Binder design against an Archease domain-containing protein from Acidobacteriota

Target sequence: MAARDFEVLEHPADIGFRAFGDTLPELFARSAVAMLSIAGDPLAAEPRGEYPLHVESGDRDALMVDWLSEVLYWFDGKRIAFREFRVNEFCDTAIEAAGLGEPRTERHRSRLIVKAVTYHQLKIEQRDGLWTAEVYLDI

Starting binder: SREEYRAQAKNLLESFSTVESMKNFFDVVFGLSERYKKLYEKAKVAFEKIEKEEGEEEEKLEILRALFFEDMADFMERRAQQ

Structure prediction before any mutation:
């Protein structure tokens, strides 16, 4: 085997959360709140407005990553602080929701920078009627 | 620099206005981490003990901030190296 000029090192995400729901829509909503509690403080957000969120993906795992990435983009890019989410339509490949919150101000303190939502060790499963999601973040 | 990571740790720990909010953050951030498994176990014990004690919420927070300051400074430094 020939020696290589360089070696690519893997640095997998090692910080993540576990979220729970009685249904998949509830699980996705609670996963978004969990991620935002890492990035900021959802409890500081007043639910003064509704912000439409629509995400489509190829399967349930991709939908979770794309859903959380969209929420993160609203938090970081559109500067909306979300308190909670109401899911209006849901299937394994699509979520229609309203984020309940307000524009970010100095009152909405940041905590950690979330660089990306990852597929690393992503797991969504149901046991005894309870849905769980384990999601790792690049922080 | 080490001073910057220590400042970041202080800011993070001061962002919690209740013991419950700090506990929830630790549960969310460290609950799945193999790297921080020992820290998370320390945190679970500390939160259980502090919740049973009498005293003002801010006094409890100051105890917890002091307890975890070095851990959070190390955490911030490690994140910067990744």
């Amino acid at each position: 085997m020939a020696a290589r000029d360089f070696e690519v090192l893997e640095h997998p995400a090692d910080i993540g959360f576990r979220a729970f729901g009685d249904t998949l829509p509830e699980l996705f909503a609670r996963s978004a709140v969990a991620m935002l509690s890492i990035a900021g403080d959802p409890l500081a957000a007043e639910p003064r407005g509704e912000y439409p969120l629509h995400v489509e993906s190829g399967d349930r795992d991709a939908l979770m990553v794309d859903w959380l990435s969209e929420v993160l983009y609203w938090f970081d890019g559109k500067r909306i602080a979300f308190r909670e989410f109401r899911v209006n339509e849901f299937c394994d490949t699509a979520i229609e929701a309203a984020g309940l919150g307000e524009p970010r101000t100095e009152r909405h303190r940041s905590r950690l920078i979330v660089k990306a939502v990852t597929y690393h060790q992503l797991k969504i499963e149901q046991r005894d009627g309870l849905w769980t999601a384990e999601v790792y973040l690049d922080i | 620099s080490r001073e910057e990571y220590r400042a970041q740790a202080k800011n993070l720990l001061e962002s919690f206005s209740t013991v419950e909010s700090m506990k929830n953050f630790f549960d969310v951030v460290f609950g799945l981490s193999e790297r921080y498994k020992k820290l998370y176990e320390k945190a679970k014990v500390a939160f259980e003990k502090i919740e049973k004690e009498e005293g003002e919420e801010e006094e409890k927070l100051e105890i917890l901030r002091a307890l975890f300051f070095e851990d959070m400074a190390d955490f911030m430094e490690r994140r910067a190296q990744q």

All structures and outcomes here are computed, with each effect judged from a predicted interface and none measured.

1. What does the swap S15Y in the binder's first helix do? Prediction: The variant ranks worse than the starting design, which remains the incumbent, or best design so far. Neither can be placed reliably on the target, so contacts cannot explain the difference.

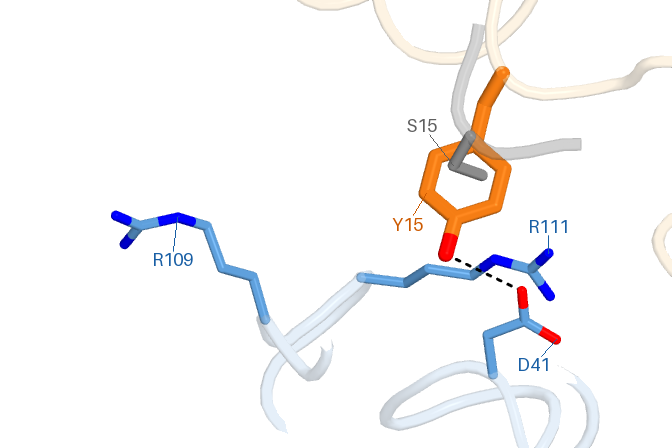
S15Y near target D41, R109 and R111, with the old side chain gray, the new one orange and target residues blue, as in all close-ups. Here and below, any dashes link polar atoms that lie close in one sampled model; only those that persist from model to model count as bonds in the text.

2. How does V28N in helix 2 fare? Prediction: It ranks better and becomes the incumbent. A credible complex now emerges, with N28 resting against target F17 and I38 and hydrogen bonding to target S37. Valine cannot make that side-chain bond, so the amide may help settle the binder in place.

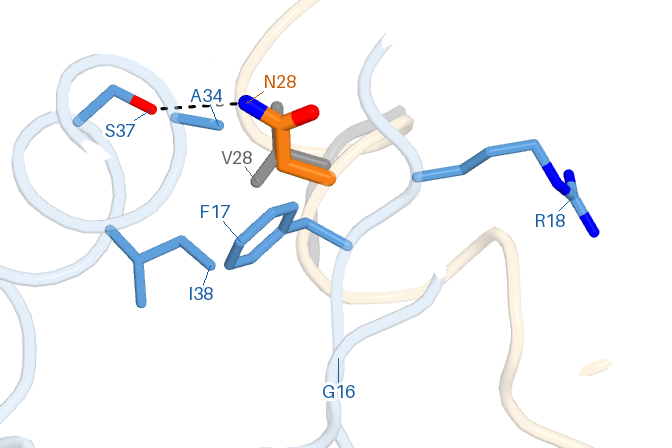
V28N with target F17, S37 and I38.

3. What happens with L12N, N28R and F75H together? Prediction: Predicted affinity decreases sharply, and the binder's placement becomes uncertain. In the incumbent, L12 lies against target R111, F75 against target L112, and N28 bonds to target S37. Two hydrophobic side chains turn polar while a compact amide becomes long and charged, and any of these could be responsible.

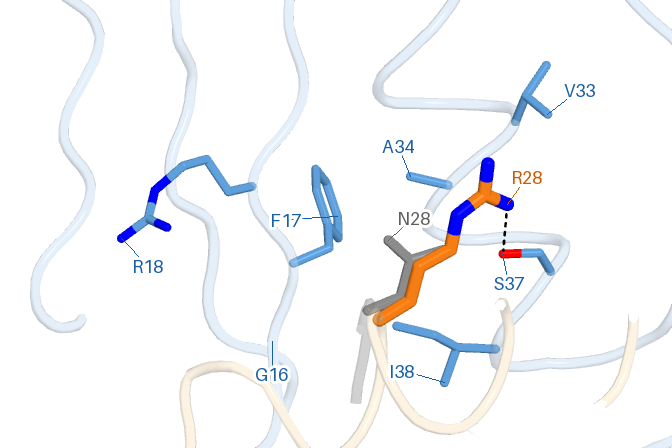
N28R with target F17, S37 and I38.

4. What is the effect of L32N, in the loop after helix 2? Prediction: The ranking is about the same, and L32 stays. Leucine covers target G16, F17, R18, E134 and Y136, with a backbone hydrogen bond to Y136. Asparagine retains only its packing against Y136. The contacts do not explain why so much can be lost at so little cost.

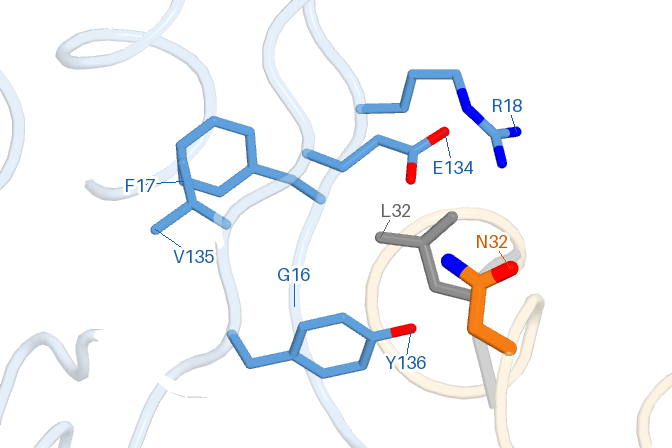
L32N with target G16, F17, R18, E134 and Y136.

5. How does the pair N28E and L32F compare? Prediction: It ranks worse and is set aside. With no dependable pose, neither the bond from N28 to target S37 nor the fit of L32 on the target's strands can be traced. A charge beside target F17 and I38 may be unwelcome, or the ring at 32 may be too bulky.

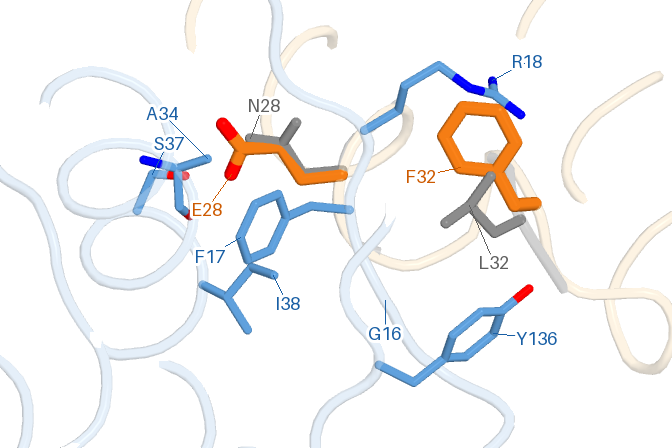
L32F and N28E laid onto the earlier design's pose, with target F17, S37, I38 and Y136.

6. What follows from V29Y in helix 2? Prediction: The variant ranks far worse, and the model cannot settle on a complex. V29 nestles among target I15, I38 and L112. That hydrophobic cluster probably suits a small branched side chain and lacks room for a large ring with a polar tip.

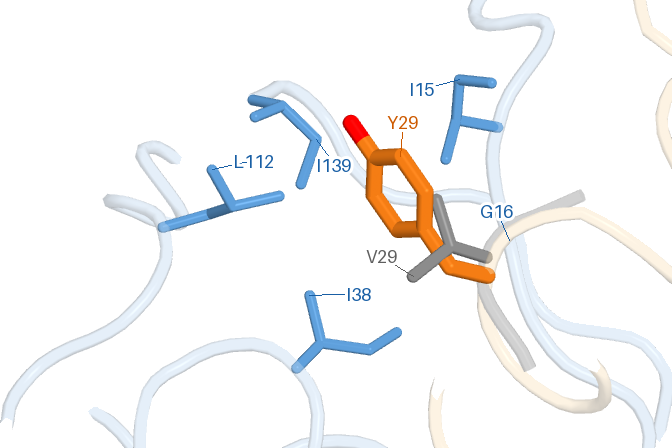
V29Y with target I15, I38 and L112.

7. What does F16Y do in the loop after helix 1? Prediction: Predicted affinity decreases, so F16 stays. Its ring lies against target R111, whereas the tyrosine variant has no trustworthy placement. The added hydroxyl may crowd its neighbors or lack a partner, though the contacts do not show which.

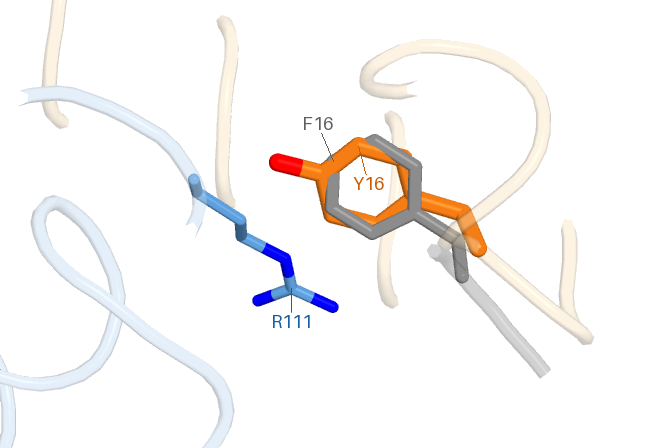
F16Y with target R111.

8. How does the loop swap G31P fare? Prediction: Predicted affinity increases, making this the incumbent. Glycine has no consistent partner, but proline sits against target F17. Nearby, binder N28 reaches target A34, binder F30 meets target I15, and binder V29 forms a backbone-to-backbone hydrogen bond with target G16. Proline plausibly stiffens the loop into a shape that fits the target's strand.

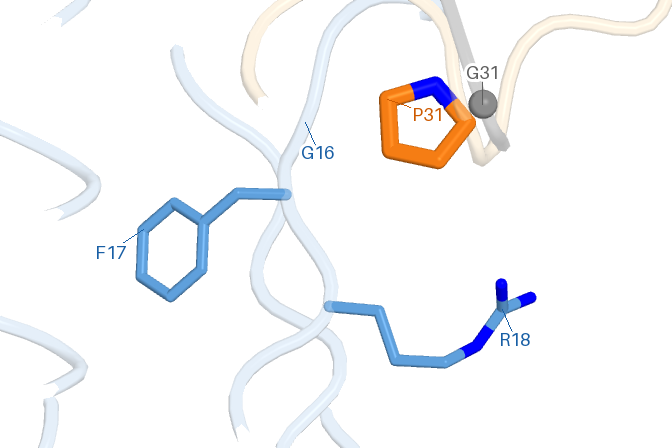
G31P with target G16, F17 and R18.

9. What comes of R35E in the same loop? Prediction: It ranks much worse, and the pose becomes unreliable. Binder R35 forms a salt bridge with target D14. Glutamate would replace that attraction with repulsion between negative charges, a likely cause of the drop.

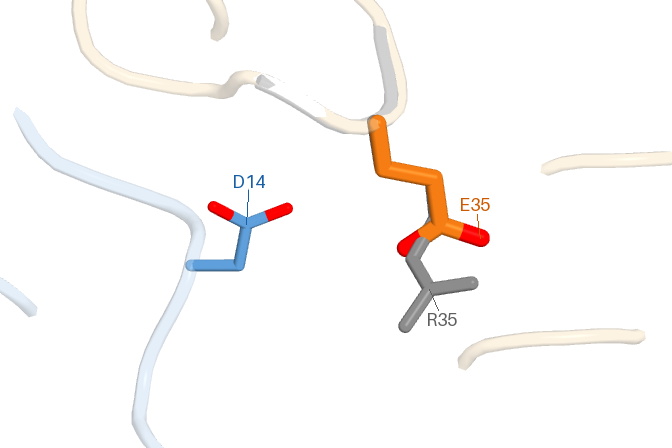
R35E with target D14.

10. What do F25M, N28L and P31Y do together? Prediction: Predicted affinity decreases steeply, and none is kept. F25 rests on target I38, R111 and L112, while methionine only grazes target S37. L28 adds target F17 and S37 to the A34 and I38 contacts of N28. Y31 leaves target F17 to lie against and hydrogen bond with target R18, and binder V29 loses its backbone bond to target G16. The new contacts apparently cannot offset the losses.

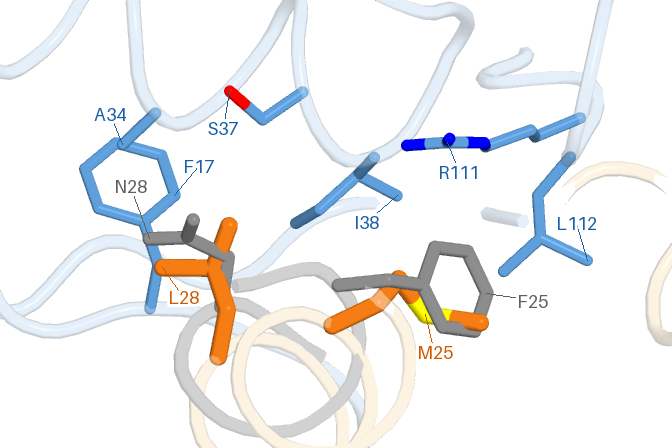
N28L and F25M with target F17, A34, I38, R111 and L112.

11. What about S21E, P31G and E62K? Prediction: This variant ranks worse, leaving the incumbent in place. S21 only brushes target R111; glutamate forms a salt bridge with it but also approaches the negative target D41. G31 gives up the contact with target F17, and the bond between binder V29 and target G16 disappears again. Position 62 has no lasting target contact either way. Undoing the helpful proline may account for the decrease, though it is not isolated here.

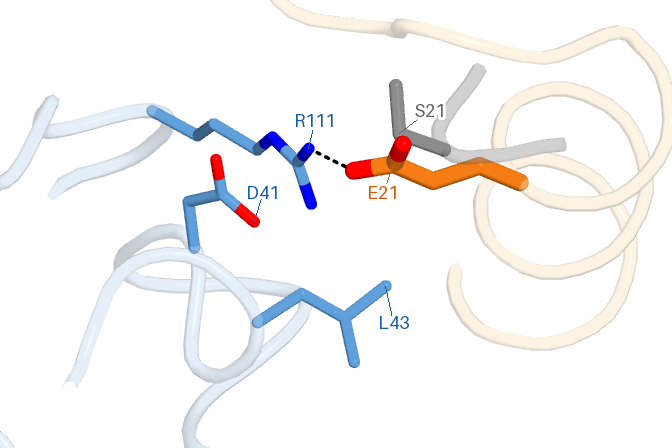
S21E with target D41, L43 and R111.

12. How do the loop swaps L32K and S33T perform? Prediction: They rank far worse, with no convincing complex. In the incumbent, L32 lies across the target's strands and S33 hydrogen bonds to the backbone of target D14. Lysine brings positive charge near target R18, and threonine adds a branch that could disturb the bond. Either might be the cause.

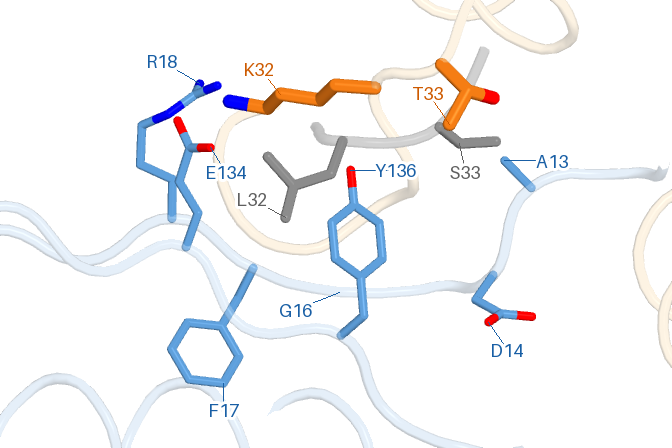
L32K and S33T with target D14, F17, R18 and Y136.

13. What results from N11E with D27N? Prediction: The pair ranks better, and both enter the incumbent. N11 has a backbone hydrogen bond to target R109, which E11 only skims, and position 27 makes no regular contact before or after. Elsewhere, binder E20 meets target L43, binder S21 bonds to target D41 and binder N28 regains target F17, while binder M76 leaves target L112. The benefit may be indirect, and neither swap can claim it alone.

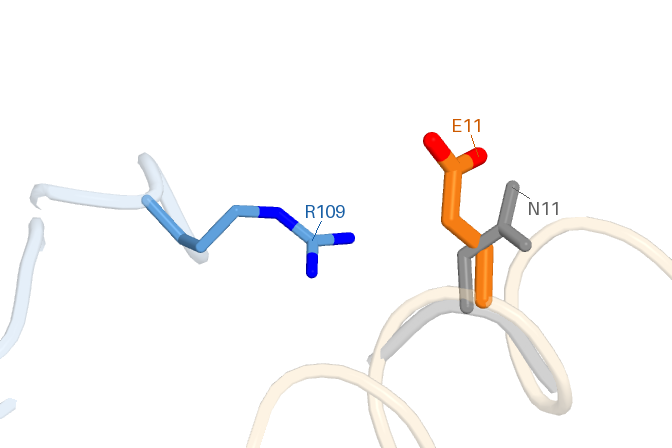
N11E with target R109.

14. Where do S15Q, N28L and L32I together rank? Prediction: Predicted affinity decreases, and the incumbent holds. S15 hydrogen bonds to target R111 through both side chain and backbone; glutamine bonds to the backbone of target S110 instead. L28 touches the same residues as N28, and I32 keeps leucine's partners while restoring the backbone bond to target Y136. The lost R111 bonds may matter, as may the separation of binder E20, S21 and V29 from target L43, D41 and L112, respectively.

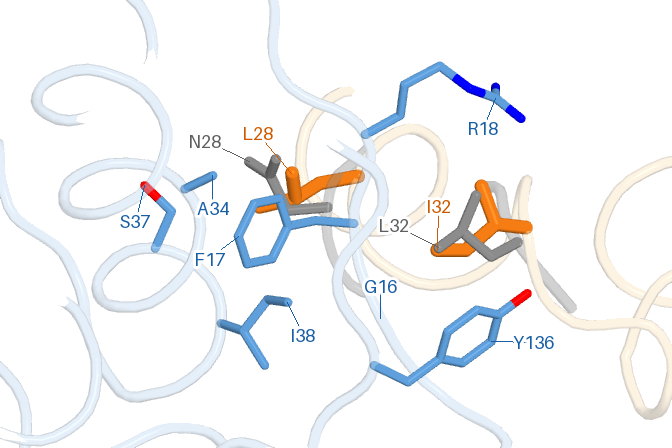
L32I and N28L with target F17, S37, I38 and Y136.

15. What is the outcome of F25V with R79A? Prediction: A large decrease in predicted affinity rules the pair out. V25 reaches only target S37, abandoning the I38, R111 and L112 contacts of phenylalanine. In helix 4, A79 no longer touches target I139 as arginine does. Binder E20 and S21 also lose target L43 and D41. Both replacements are probably too short, but their costs cannot be separated.

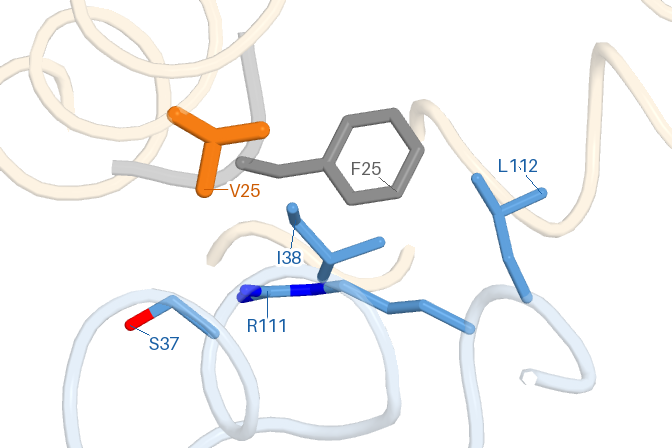
F25V with target S37, I38, R111 and L112.

16. How do T18S, F69Q and R79K fare? Prediction: The variant ranks better and takes over as the incumbent. Binder positions 18 and 69 have no persistent target contact in either form, and K79 lies against target I139 as R79 does. Lysine preserves a long, positive side chain beside the target's last residue, but the contacts do not explain the gain.

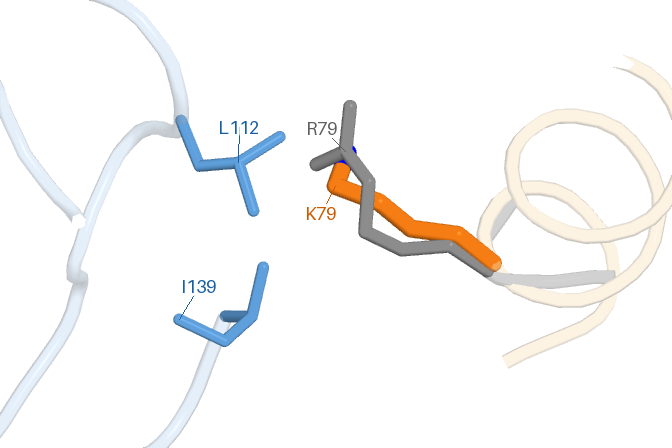
R79K with target L112 and I139.

17. What does S33M do by itself? Prediction: Predicted affinity decreases greatly, and the binder has no clear placement. Methionine removes the hydroxyl that bonds to the backbone of target D14 and adds bulk. Together with the poor result for the pair containing S33T, this suggests a need for a small, unbranched hydrogen-bonding side chain.

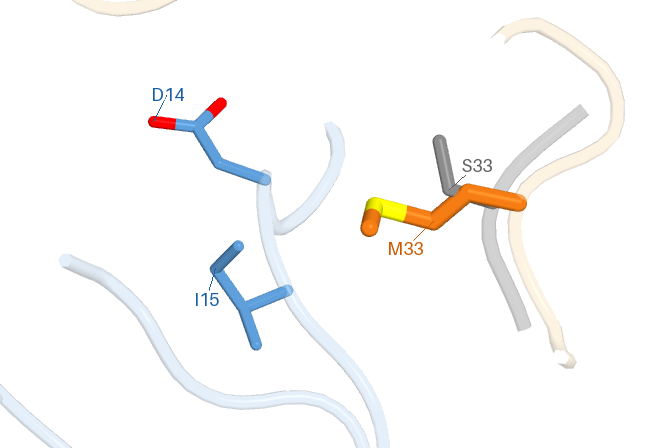
S33M with target D14 and I15.

18. How does S15T compare? Prediction: Predicted affinity is essentially unchanged, and S15 stays. Threonine preserves both the side-chain and backbone hydrogen bonds to target R111, while also touching target R109. A short side chain with a hydroxyl seems sufficient here, consistent with the poorer variants carrying the longer tyrosine or glutamine.

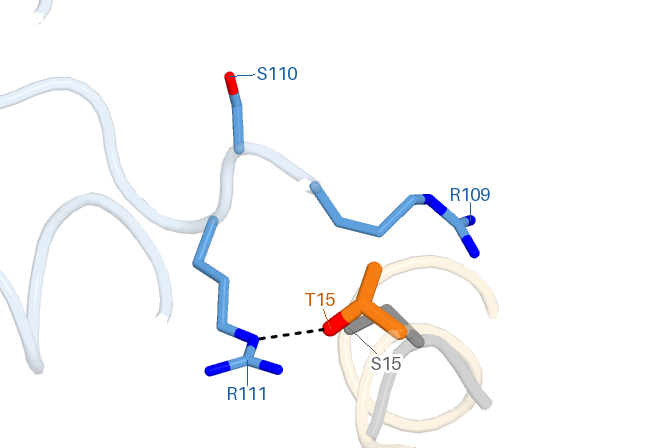
S15T with target R109, S110 and R111.

19. What happens with N28Y and K79L? Prediction: The pair ranks far worse and is dropped. Y28 adds target F17 to the A34, S37 and I38 contacts of asparagine, and L79 still touches target I139. However, binder S15 loses its backbone bond to target R111, binder S21 its bond to target D41, and binder V29 its contact with target L112. The large ring may push helix 2 out of position, or the lost charge at 79 may matter.

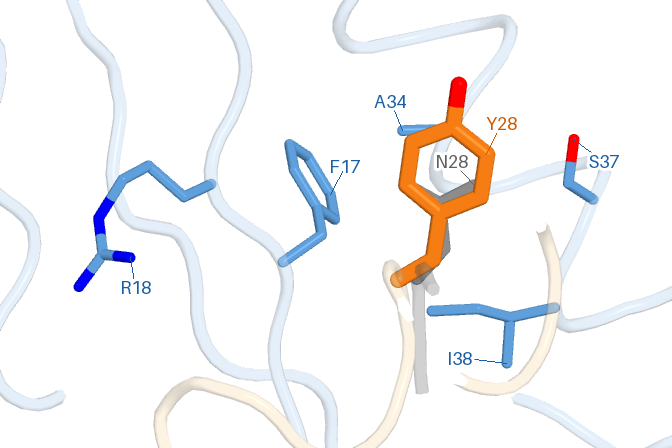
N28Y with target F17, A34, S37 and I38.

The best design overall is variant 16, carrying N11E, T18S, D27N, V28N, G31P, F69Q and R79K. It ranks far better than the start and has a confidently predicted interface.

Final binder: SREEYRAQAKELLESFSSVESMKNFFNNVFPLSERYKKLYEKAKVAFEKIEKEEGEEEEKLEILRALFQEDMADFMERKAQQ

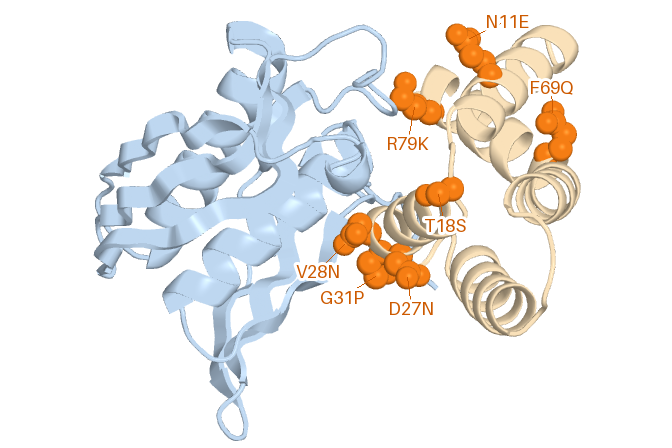
The final complex, with the target pale blue, the binder pale orange and side chains that differ from the start as orange spheres.

The predictions favor a binder that covers the target's hydrophobic I15, I38 and L112 with well-fitted side chains: a small branched V29 and aromatic F25 and F75, although those rings are only tested alongside other swaps. Beside them, they favor asparagine at binder position 28, against target A34, S37 and I38, and proline at 31, against target F17. Binder L32 spans the target's strands, though asparagine is tolerated there in an early design.

Around this core, the predictions favor S33 and a positive R35 facing target D14, and serine or threonine at 15 with phenylalanine at 16 facing target R111. The final model also pairs binder S21 with target D41, and a long, positive K79 with target I139.

The clearest things to avoid are tyrosine at binder position 15, 16 or 29, methionine at 33 and negative charge at 35. Combined swaps also argue, less firmly, against losing the ring at 25 and against large or charged residues at 28. Extra contact at one position does not ensure higher predicted affinity, especially when hydrogen bonds elsewhere are lost.